# Designing a minibinder against an Amaricoccus BLUF protein

The target is a BLUF domain-containing protein from Amaricoccus sp.

Target sequence: MQLVYVSTAAETLRPADLDAIAEVSRRRNEKAGLTGFLLHQGPRFYGVLEGPTRALFARMEAIVTDPRHRRVVVLREDTVTERRFRNWSFGTLPMVPIRPAQGATVEFIRDFARRM

Starting binder sequence: MKKFYLPYKYRRKKGLKKLPTKKELIEEFEKIFGRPPTEEEKKYPKEGLQLYYLDEYEKWEAEQ

Modelled complex:
């Protein structure tokens, strides 16, 4: 299964907070057998998670309750036959607004992840 | 009645419900914004409409 989600970052995140998010998330996702990507851009997180359905939904419960963001919205949910990401990684980019006409698709997030 | 809300957000402890279709998001538009969508807004892809609602909800919340 693959999920794509968006959330709003907590107003006062600092670079050290982002490093902590990246490290903790990597450890938890690897332990759960989940791959994907988390992009921080401006006030938003854009996330992709791939893996076994039960592990993915258990991880999403923890993500939804994380105080470092709010307003988690799932954009896409797919049954997939193979993974698109070999690991889980994190990236931060300068703010470039994602316009509504483009949306936040898996392809868009993967293009950013390749640049990392 | 003037309440701005986010349609179809992830609900804790119940997992995901059916994701909205573009048609459903457009049908909710007038209830949420108090006006019909423009022709340009109707052309947004489904994920784009979800992001648009999130952006507008955050603006509304900041004004409260």
């Amino acid at each position: 299964m693959q999920l794509v989600y968006v959330s709003t970052a907590a107003e006062t995140l600092r670079p050290a907070d982002l490093d902590a998010i990246a490290e903790v998330s990597r450890r938890r996702n690897e332990k759960a057998g989940l791959t994907g990507f988390l992009l921080h851009q401006g006030p938003r997180f854009y996330g992709v998670l791939e893996g076994p359905t039960r592990a993915l939904f258990a991880r999403m419960e923890a993500i939804v309750t994380d105080p470092r963001h709010r307003r988690v919205v799932v954009l896409r949910e797919d049954t997939v036959t193979e993974r698109r990401f070999r690991n889980w990684s994190f990236g931060t980019l300068p703010m470039v607004p994602i316009r509504p006409a483009q949306g936040a698709t898996v392809e868009f997030i993967r293009d950013f992840a390749r640049r990392m | 009645m003037k309440k701005f809300y986010l349609p179809y957000k992830y609900r804790r402890k119940k997992g995901l419900k059916k994701l909205p279709t573009k048609k459903e998001l457009i049908e909710e538009f007038e209830k949420i914004f108090g006006r019909p969508p423009t022709e340009e807004e109707k052309k947004y892809p489904k994920e784009g409409l979800q992001l648009y609602y999130l952006d507008e909800y955050e603006k509304w919340e900041a004004e409260q």

Every structure and every effect on binding described here is computed, not measured.

## The binder's N-terminal region and helix 4

The first mutant changes K to D at position 2, and predicted affinity stays about the same. This loop residue makes no lasting contact with the target as either lysine or aspartate, which probably explains why reversing its charge matters so little. The starting design remains the parent, the best design so far, on which the next change is made.

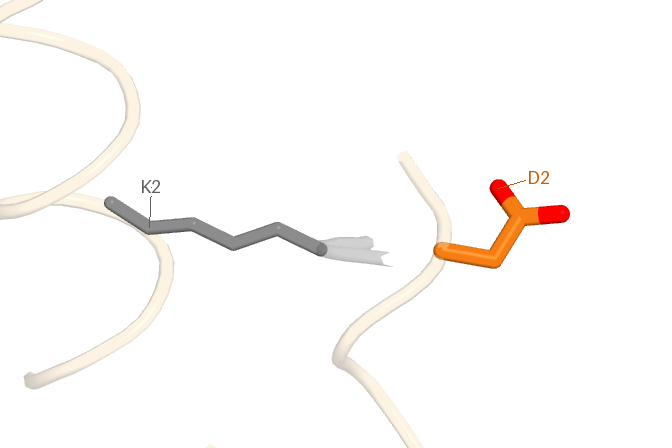
K to D at position 2, with the old binder laid onto the new pose, the old side chain gray and the new one orange; target residues, blue in close-ups, are too distant to appear here. Each close-up shows one of several predicted models, with close polar atoms joined by dashes; only those that persist from model to model count as bonds in the text.

Changing L to R at position 51 gives a mutant that is superior by the score. The leucine, in helix 4, rests against target V6. Arginine instead lies along target L75 and I98 and hydrogen bonds to T105 and to the backbone of R99 and Q102. Binder E47 also gains hydrogen bonds to target T105, including its backbone.

Arginine has a long, partly nonpolar stem and a tip that can donate several hydrogen bonds. That combination probably suits a site where hydrophobic side chains lie beside a loop with available carbonyls. R51 is carried forward.

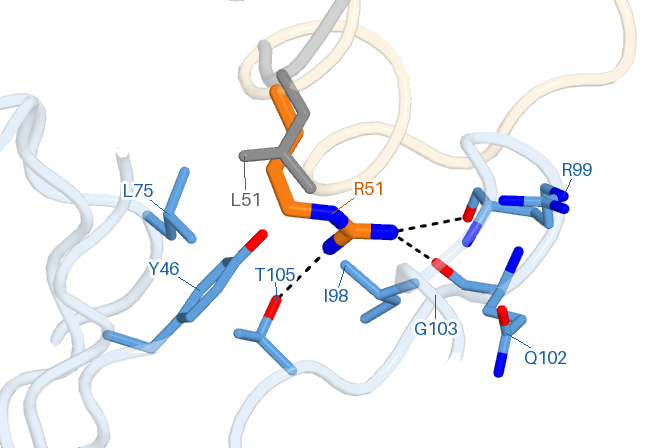
L to R at position 51, with target Y46, L75, I98, R99, Q102, G103 and T105.

With Y to F at position 8, the mutant is about level with the parent. Either ring, in helix 1, only grazes target V73, so the hydroxyl appears to add little in this pose. The parent keeps Y8.

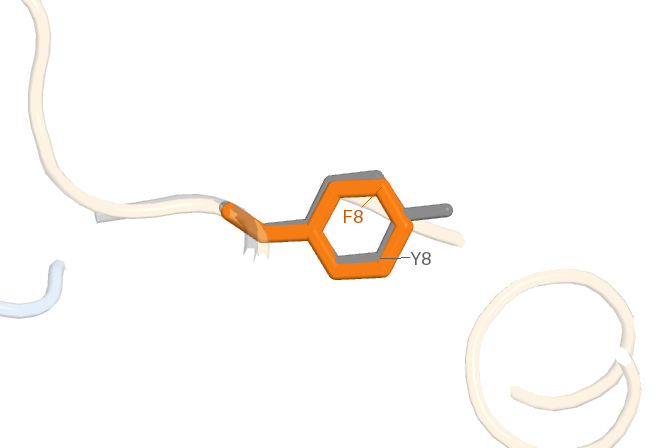
Y to F at position 8, with no target residue near enough to be drawn.

D to E at position 55 leaves predicted affinity essentially unchanged. The aspartate in helix 4 forms a salt bridge with target R44, whereas the longer glutamate makes only marginal contact with it. Keeping a negative charge nearby may be enough, or the bridge may simply be worth little. D55 stays.

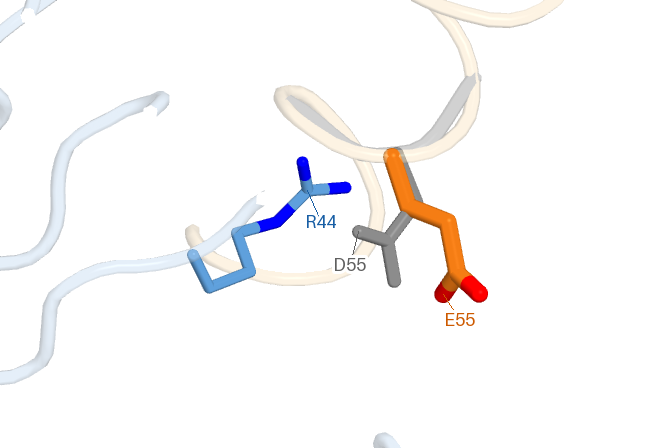
D to E at position 55, beside target R44.

## Along the target's segment from R71 to E77

Next comes P to D at position 7, and predicted affinity is higher. The proline, in the loop before helix 1, has no steady partner, and the aspartate only brushes target R71 and V72. The larger differences lie around it. Binder F4 now sits against target V73, and binder Y8 meets target V64 and forms a backbone-to-backbone hydrogen bond with V72. In exchange, binder L6 leaves target R71, and binder Y10 loses its contact with target V64 and its hydrogen bond to target E61.

Proline restricts the backbone, so replacing it plausibly lets this stretch settle differently along the target. A negative charge near target R71 could help too, and this mutant cannot separate the two effects. D7 joins R51 in the parent.

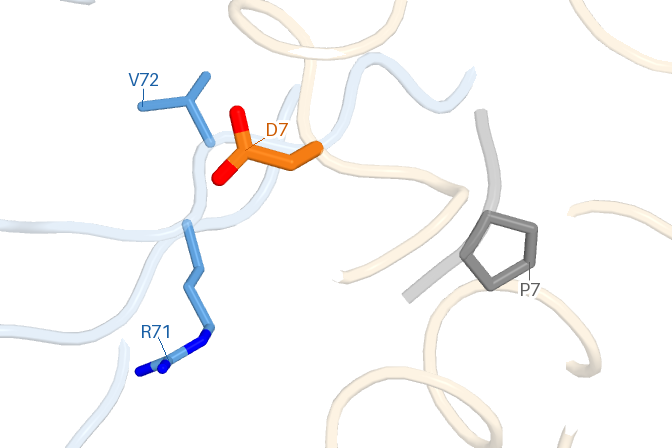
P to D at position 7, with target R71 and V72 and the old binder laid onto the new pose.

Q to M at position 50 makes no appreciable difference to the score. The glutamine in helix 4 leans on target L75 and hydrogen bonds to the backbone of V74. Methionine preserves the packing but cannot donate that bond. Its greater hydrophobicity may offset the loss. Q50 is retained.

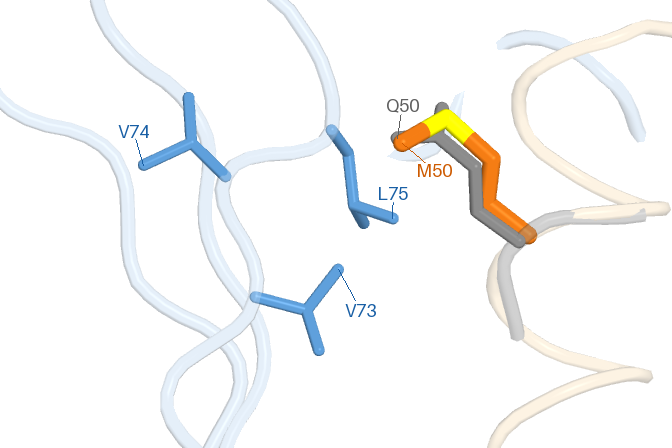
Q to M at position 50, alongside target V73, V74 and L75.

The mutant with R to K at position 51 is inferior by the score. Lysine lies against target Y46, giving up arginine's contacts with L75 and I98 and its hydrogen bonds to R99, Q102 and T105. Both residues are positive, so charge alone seems insufficient here. The reach and multiple donors of the guanidinium group are more likely what count, and R51 remains.

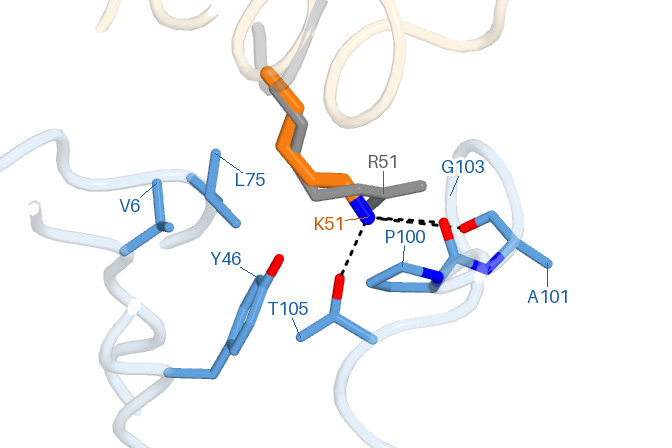
R to K at position 51, among target V6, Y46, L75, P100, A101, G103 and T105.

Predicted affinity is also lower for L to F at position 19. This loop leucine fits against target V74, R76 and E77, while phenylalanine keeps only V74 and E77. Binder K18 gains a salt bridge with target E77, but binder Y8 loses its packing against target V72. The bigger, flatter ring may fit this patch less well and shift nearby contacts, at a cost the new bridge does not repay. The parent keeps L19.

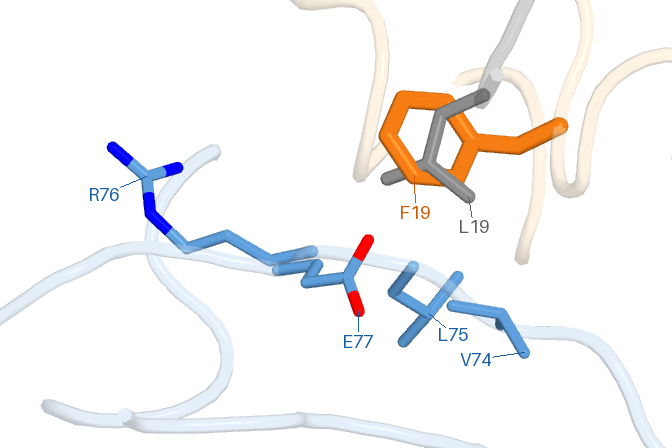
L to F at position 19, with target V74, L75, R76 and E77.

## Helix 4 beside target R71 and R44

E to A at position 61 of the binder raises predicted affinity. The glutamate forms a salt bridge with target R71, which alanine hardly reaches. Elsewhere in helix 4, K46 recovers a hydrogen bond to the backbone of target L75 that it has in the starting design, R51 adds contact with target Y46, and L54 trades target R44 for S7.

The lost bridge does not itself explain a gain. Alanine favors helices, and binder E58 already pairs with target R71 in the starting design, so a second acid may be dispensable and its removal may let the helix seat better. A61 is carried forward with D7 and R51.

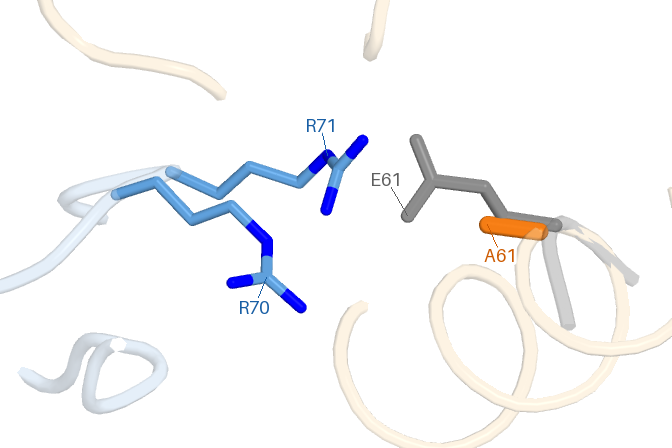
E to A at binder position 61, near target R70 and R71.

On this parent, D to E at position 55 again scores about the same. The salt bridge with target R44 dwindles to a glancing contact, and binder E58 also stops packing against that arginine. The result on both backgrounds suggests that the exact geometry of this charge pair is not critical. D55 is kept.

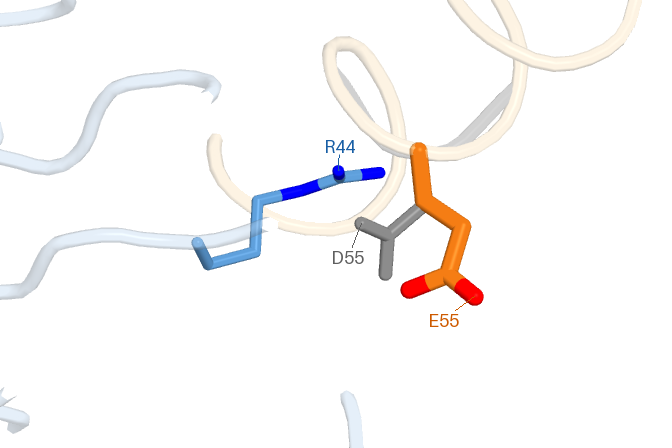
D to E at position 55, shown with target R44.

## Helix 1 facing target V64 and T65

Changing K to I at position 9 makes predicted affinity far lower. In the parent, this helix 1 lysine hydrogen bonds to the backbone of target V64 and rests against T65. The mutant cannot be placed reliably on the target, so there are no new contacts to interpret. Isoleucine has no side-chain donor and branches close to the backbone, which could remove an anchor or disturb the helix. K9 stays.

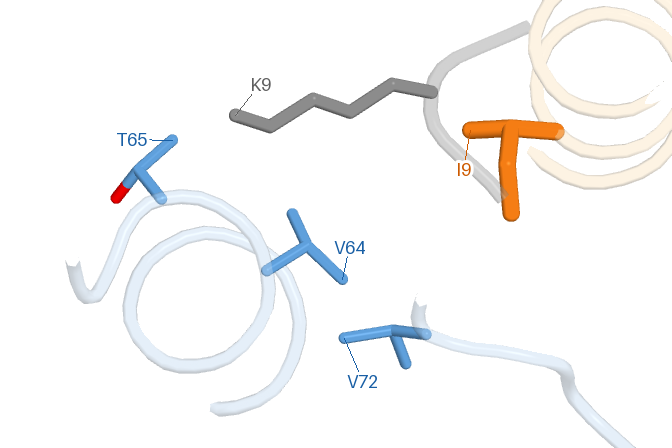
K to I at position 9, with the mutant laid onto the parent's pose beside target V64, T65 and V72.

R to L at position 12 is neutral by the score. Although this arginine touches target T65 in the starting design, it has no persistent contact in the current parent. Leucine just skims target V64, while binder Y8 picks up target M60 and binder E47 picks up target G103. These additions apparently count for little, and the change is not kept.

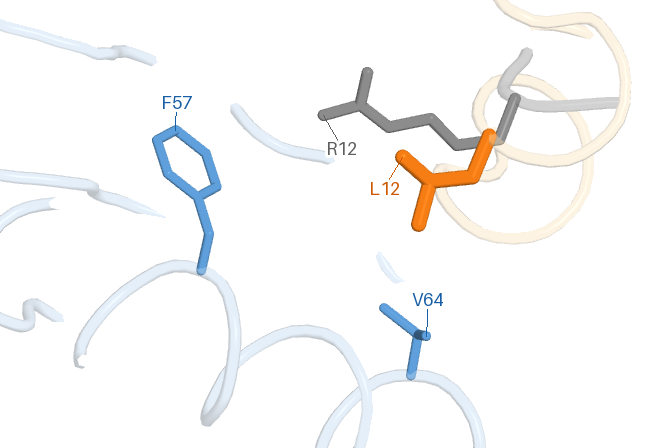
R to L at position 12, with target F57 and V64.

## Helix 4 and the N-terminal loop around the target's strands

Q to M at position 50, now on the parent containing A61, leaves predicted affinity about where it is. Methionine again holds on to target L75 and drops the hydrogen bond to the V74 backbone. This time binder K46 also loses its bond to the backbone of target L75. Neither bond seems decisive, at least with methionine present. The parent retains Q50.

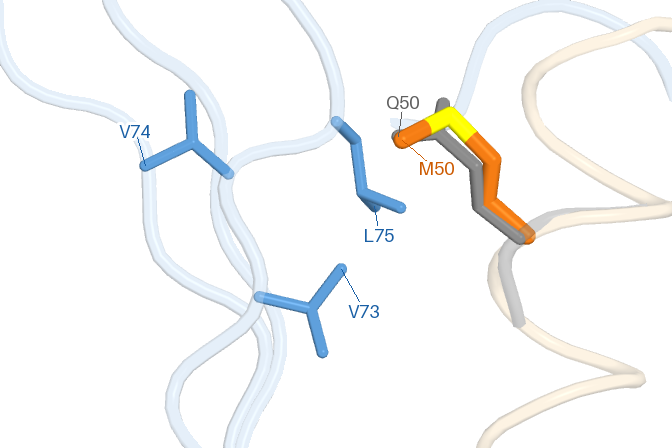
Q to M at position 50, shown against target V73, V74 and L75.

A mutant with L to I at position 6 roughly matches the parent. Both isomers reach from the N-terminal loop to target V73, so this hydrophobic contact appears to tolerate either branching pattern. The hydrogen bond from binder K46 to target L75 disappears again without an evident penalty. L6 stays.

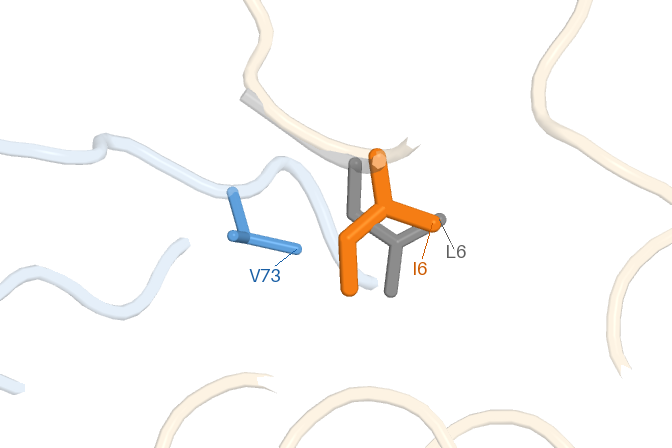
L to I at position 6, next to target V73.

Repeating K to D at position 2 on the current parent has no clear effect on predicted affinity. Neither residue engages the target in a sustained way, even though nearby binder F4 has joined the interface. K2 is left in place.

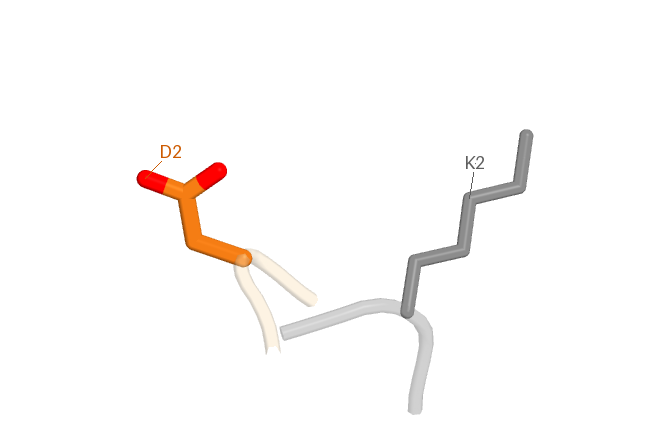
K to D at position 2, with the old binder laid onto the new pose and no target residue within drawing range.

The reversal, R to L at position 51, is inferior by the score. Leucine contacts target V6 and L75 but loses Y46, I98 and the hydrogen bonds to R99, Q102 and T105. The bonds from binder E47 to target T105 and from binder K46 to target L75 go as well. New packing of binder Y8 on target M60 and binder L54 on target R44 does not make up the difference. Together with the lysine result, this suggests that the site rewards packing and hydrogen bonding from the same side chain. R51 is kept.

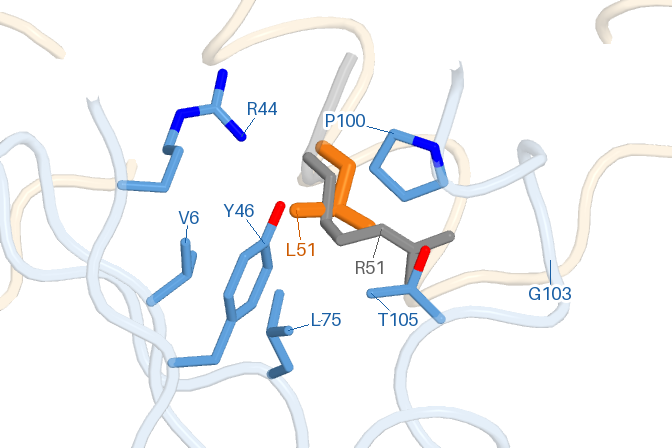
R to L at position 51, with target V6, R44, Y46, L75, P100, G103 and T105.

With F to V at position 4, predicted affinity is lower. The phenylalanine extends from the loop to target R71 and V73, while valine finds no stable contact. Hydrophobic character alone therefore seems inadequate, probably because the side chain needs the length and surface of the ring to span those residues. The parent keeps F4.

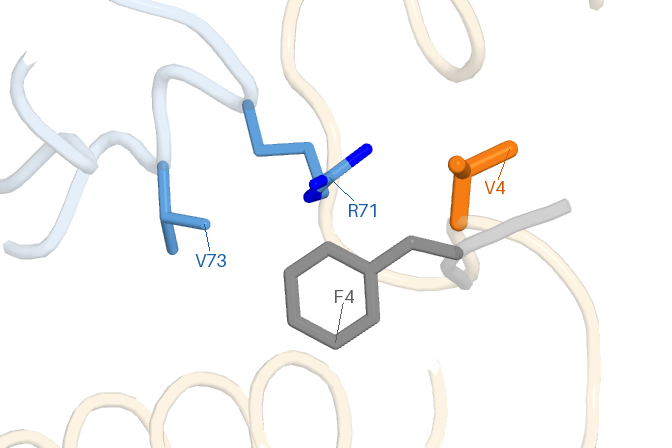
F to V at position 4, with target R71 and V73.

Y to F at position 57 produces a mutant that is far inferior by the score. The tyrosine in helix 4 lies against target R71, and with phenylalanine no trustworthy bound arrangement emerges. Only a hydroxyl is removed, and it has no identified hydrogen bond to the target, so the contacts do not explain the size of the drop. Y57 stays.

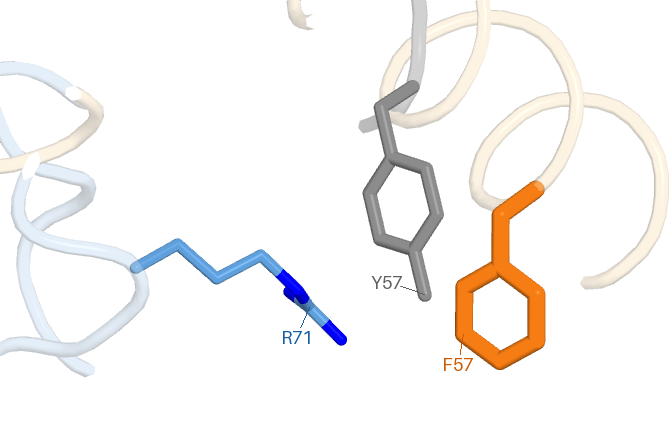
Y to F at binder position 57, with the mutant laid onto the parent's pose beside target R71.

## The interface as a whole

The best design combines P to D at position 7, L to R at position 51 and E to A at position 61. Its predicted affinity is far higher than that of the starting design, and its interface is modelled with confidence.

Final binder sequence: MKKFYLDYKYRRKKGLKKLPTKKELIEEFEKIFGRPPTEEEKKYPKEGLQRYYLDEYEKWAAEQ

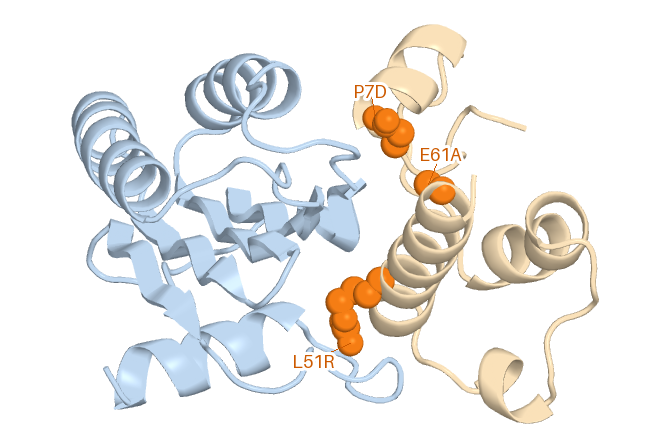
The whole final complex, with the target pale blue, the binder pale orange and the side chains that differ from the start as orange spheres.

The predictions favor a binder that covers the target's segment from R71 to E77 while also holding the stretch from I98 to T105. The best-supported preference is arginine at binder position 51, which links the two through packing and hydrogen bonds. Farther along helix 4, they favor tyrosine at 57 against target R71 and alanine over glutamate at 61. Binder E47 and E58 pair with target arginines, and Y44, Y52 and L54 add packing, although no mutant tests those residues.

In the binder's N-terminal part, the predictions favor a large ring at position 4, aspartate over proline at 7, lysine at 9 to reach the backbone of target V64, and leucine at 19. The backbone of binder Y8 pairs with target V72, and its side chain is tested only before that contact forms. Binder positions 2, 6, 12, 50 and 55 tolerate the changes tried without benefiting from them.

The choices to avoid, by these predictions, are lysine or leucine at 51, valine at 4, phenylalanine at 19 and, above all, isoleucine at 9 or phenylalanine at 57.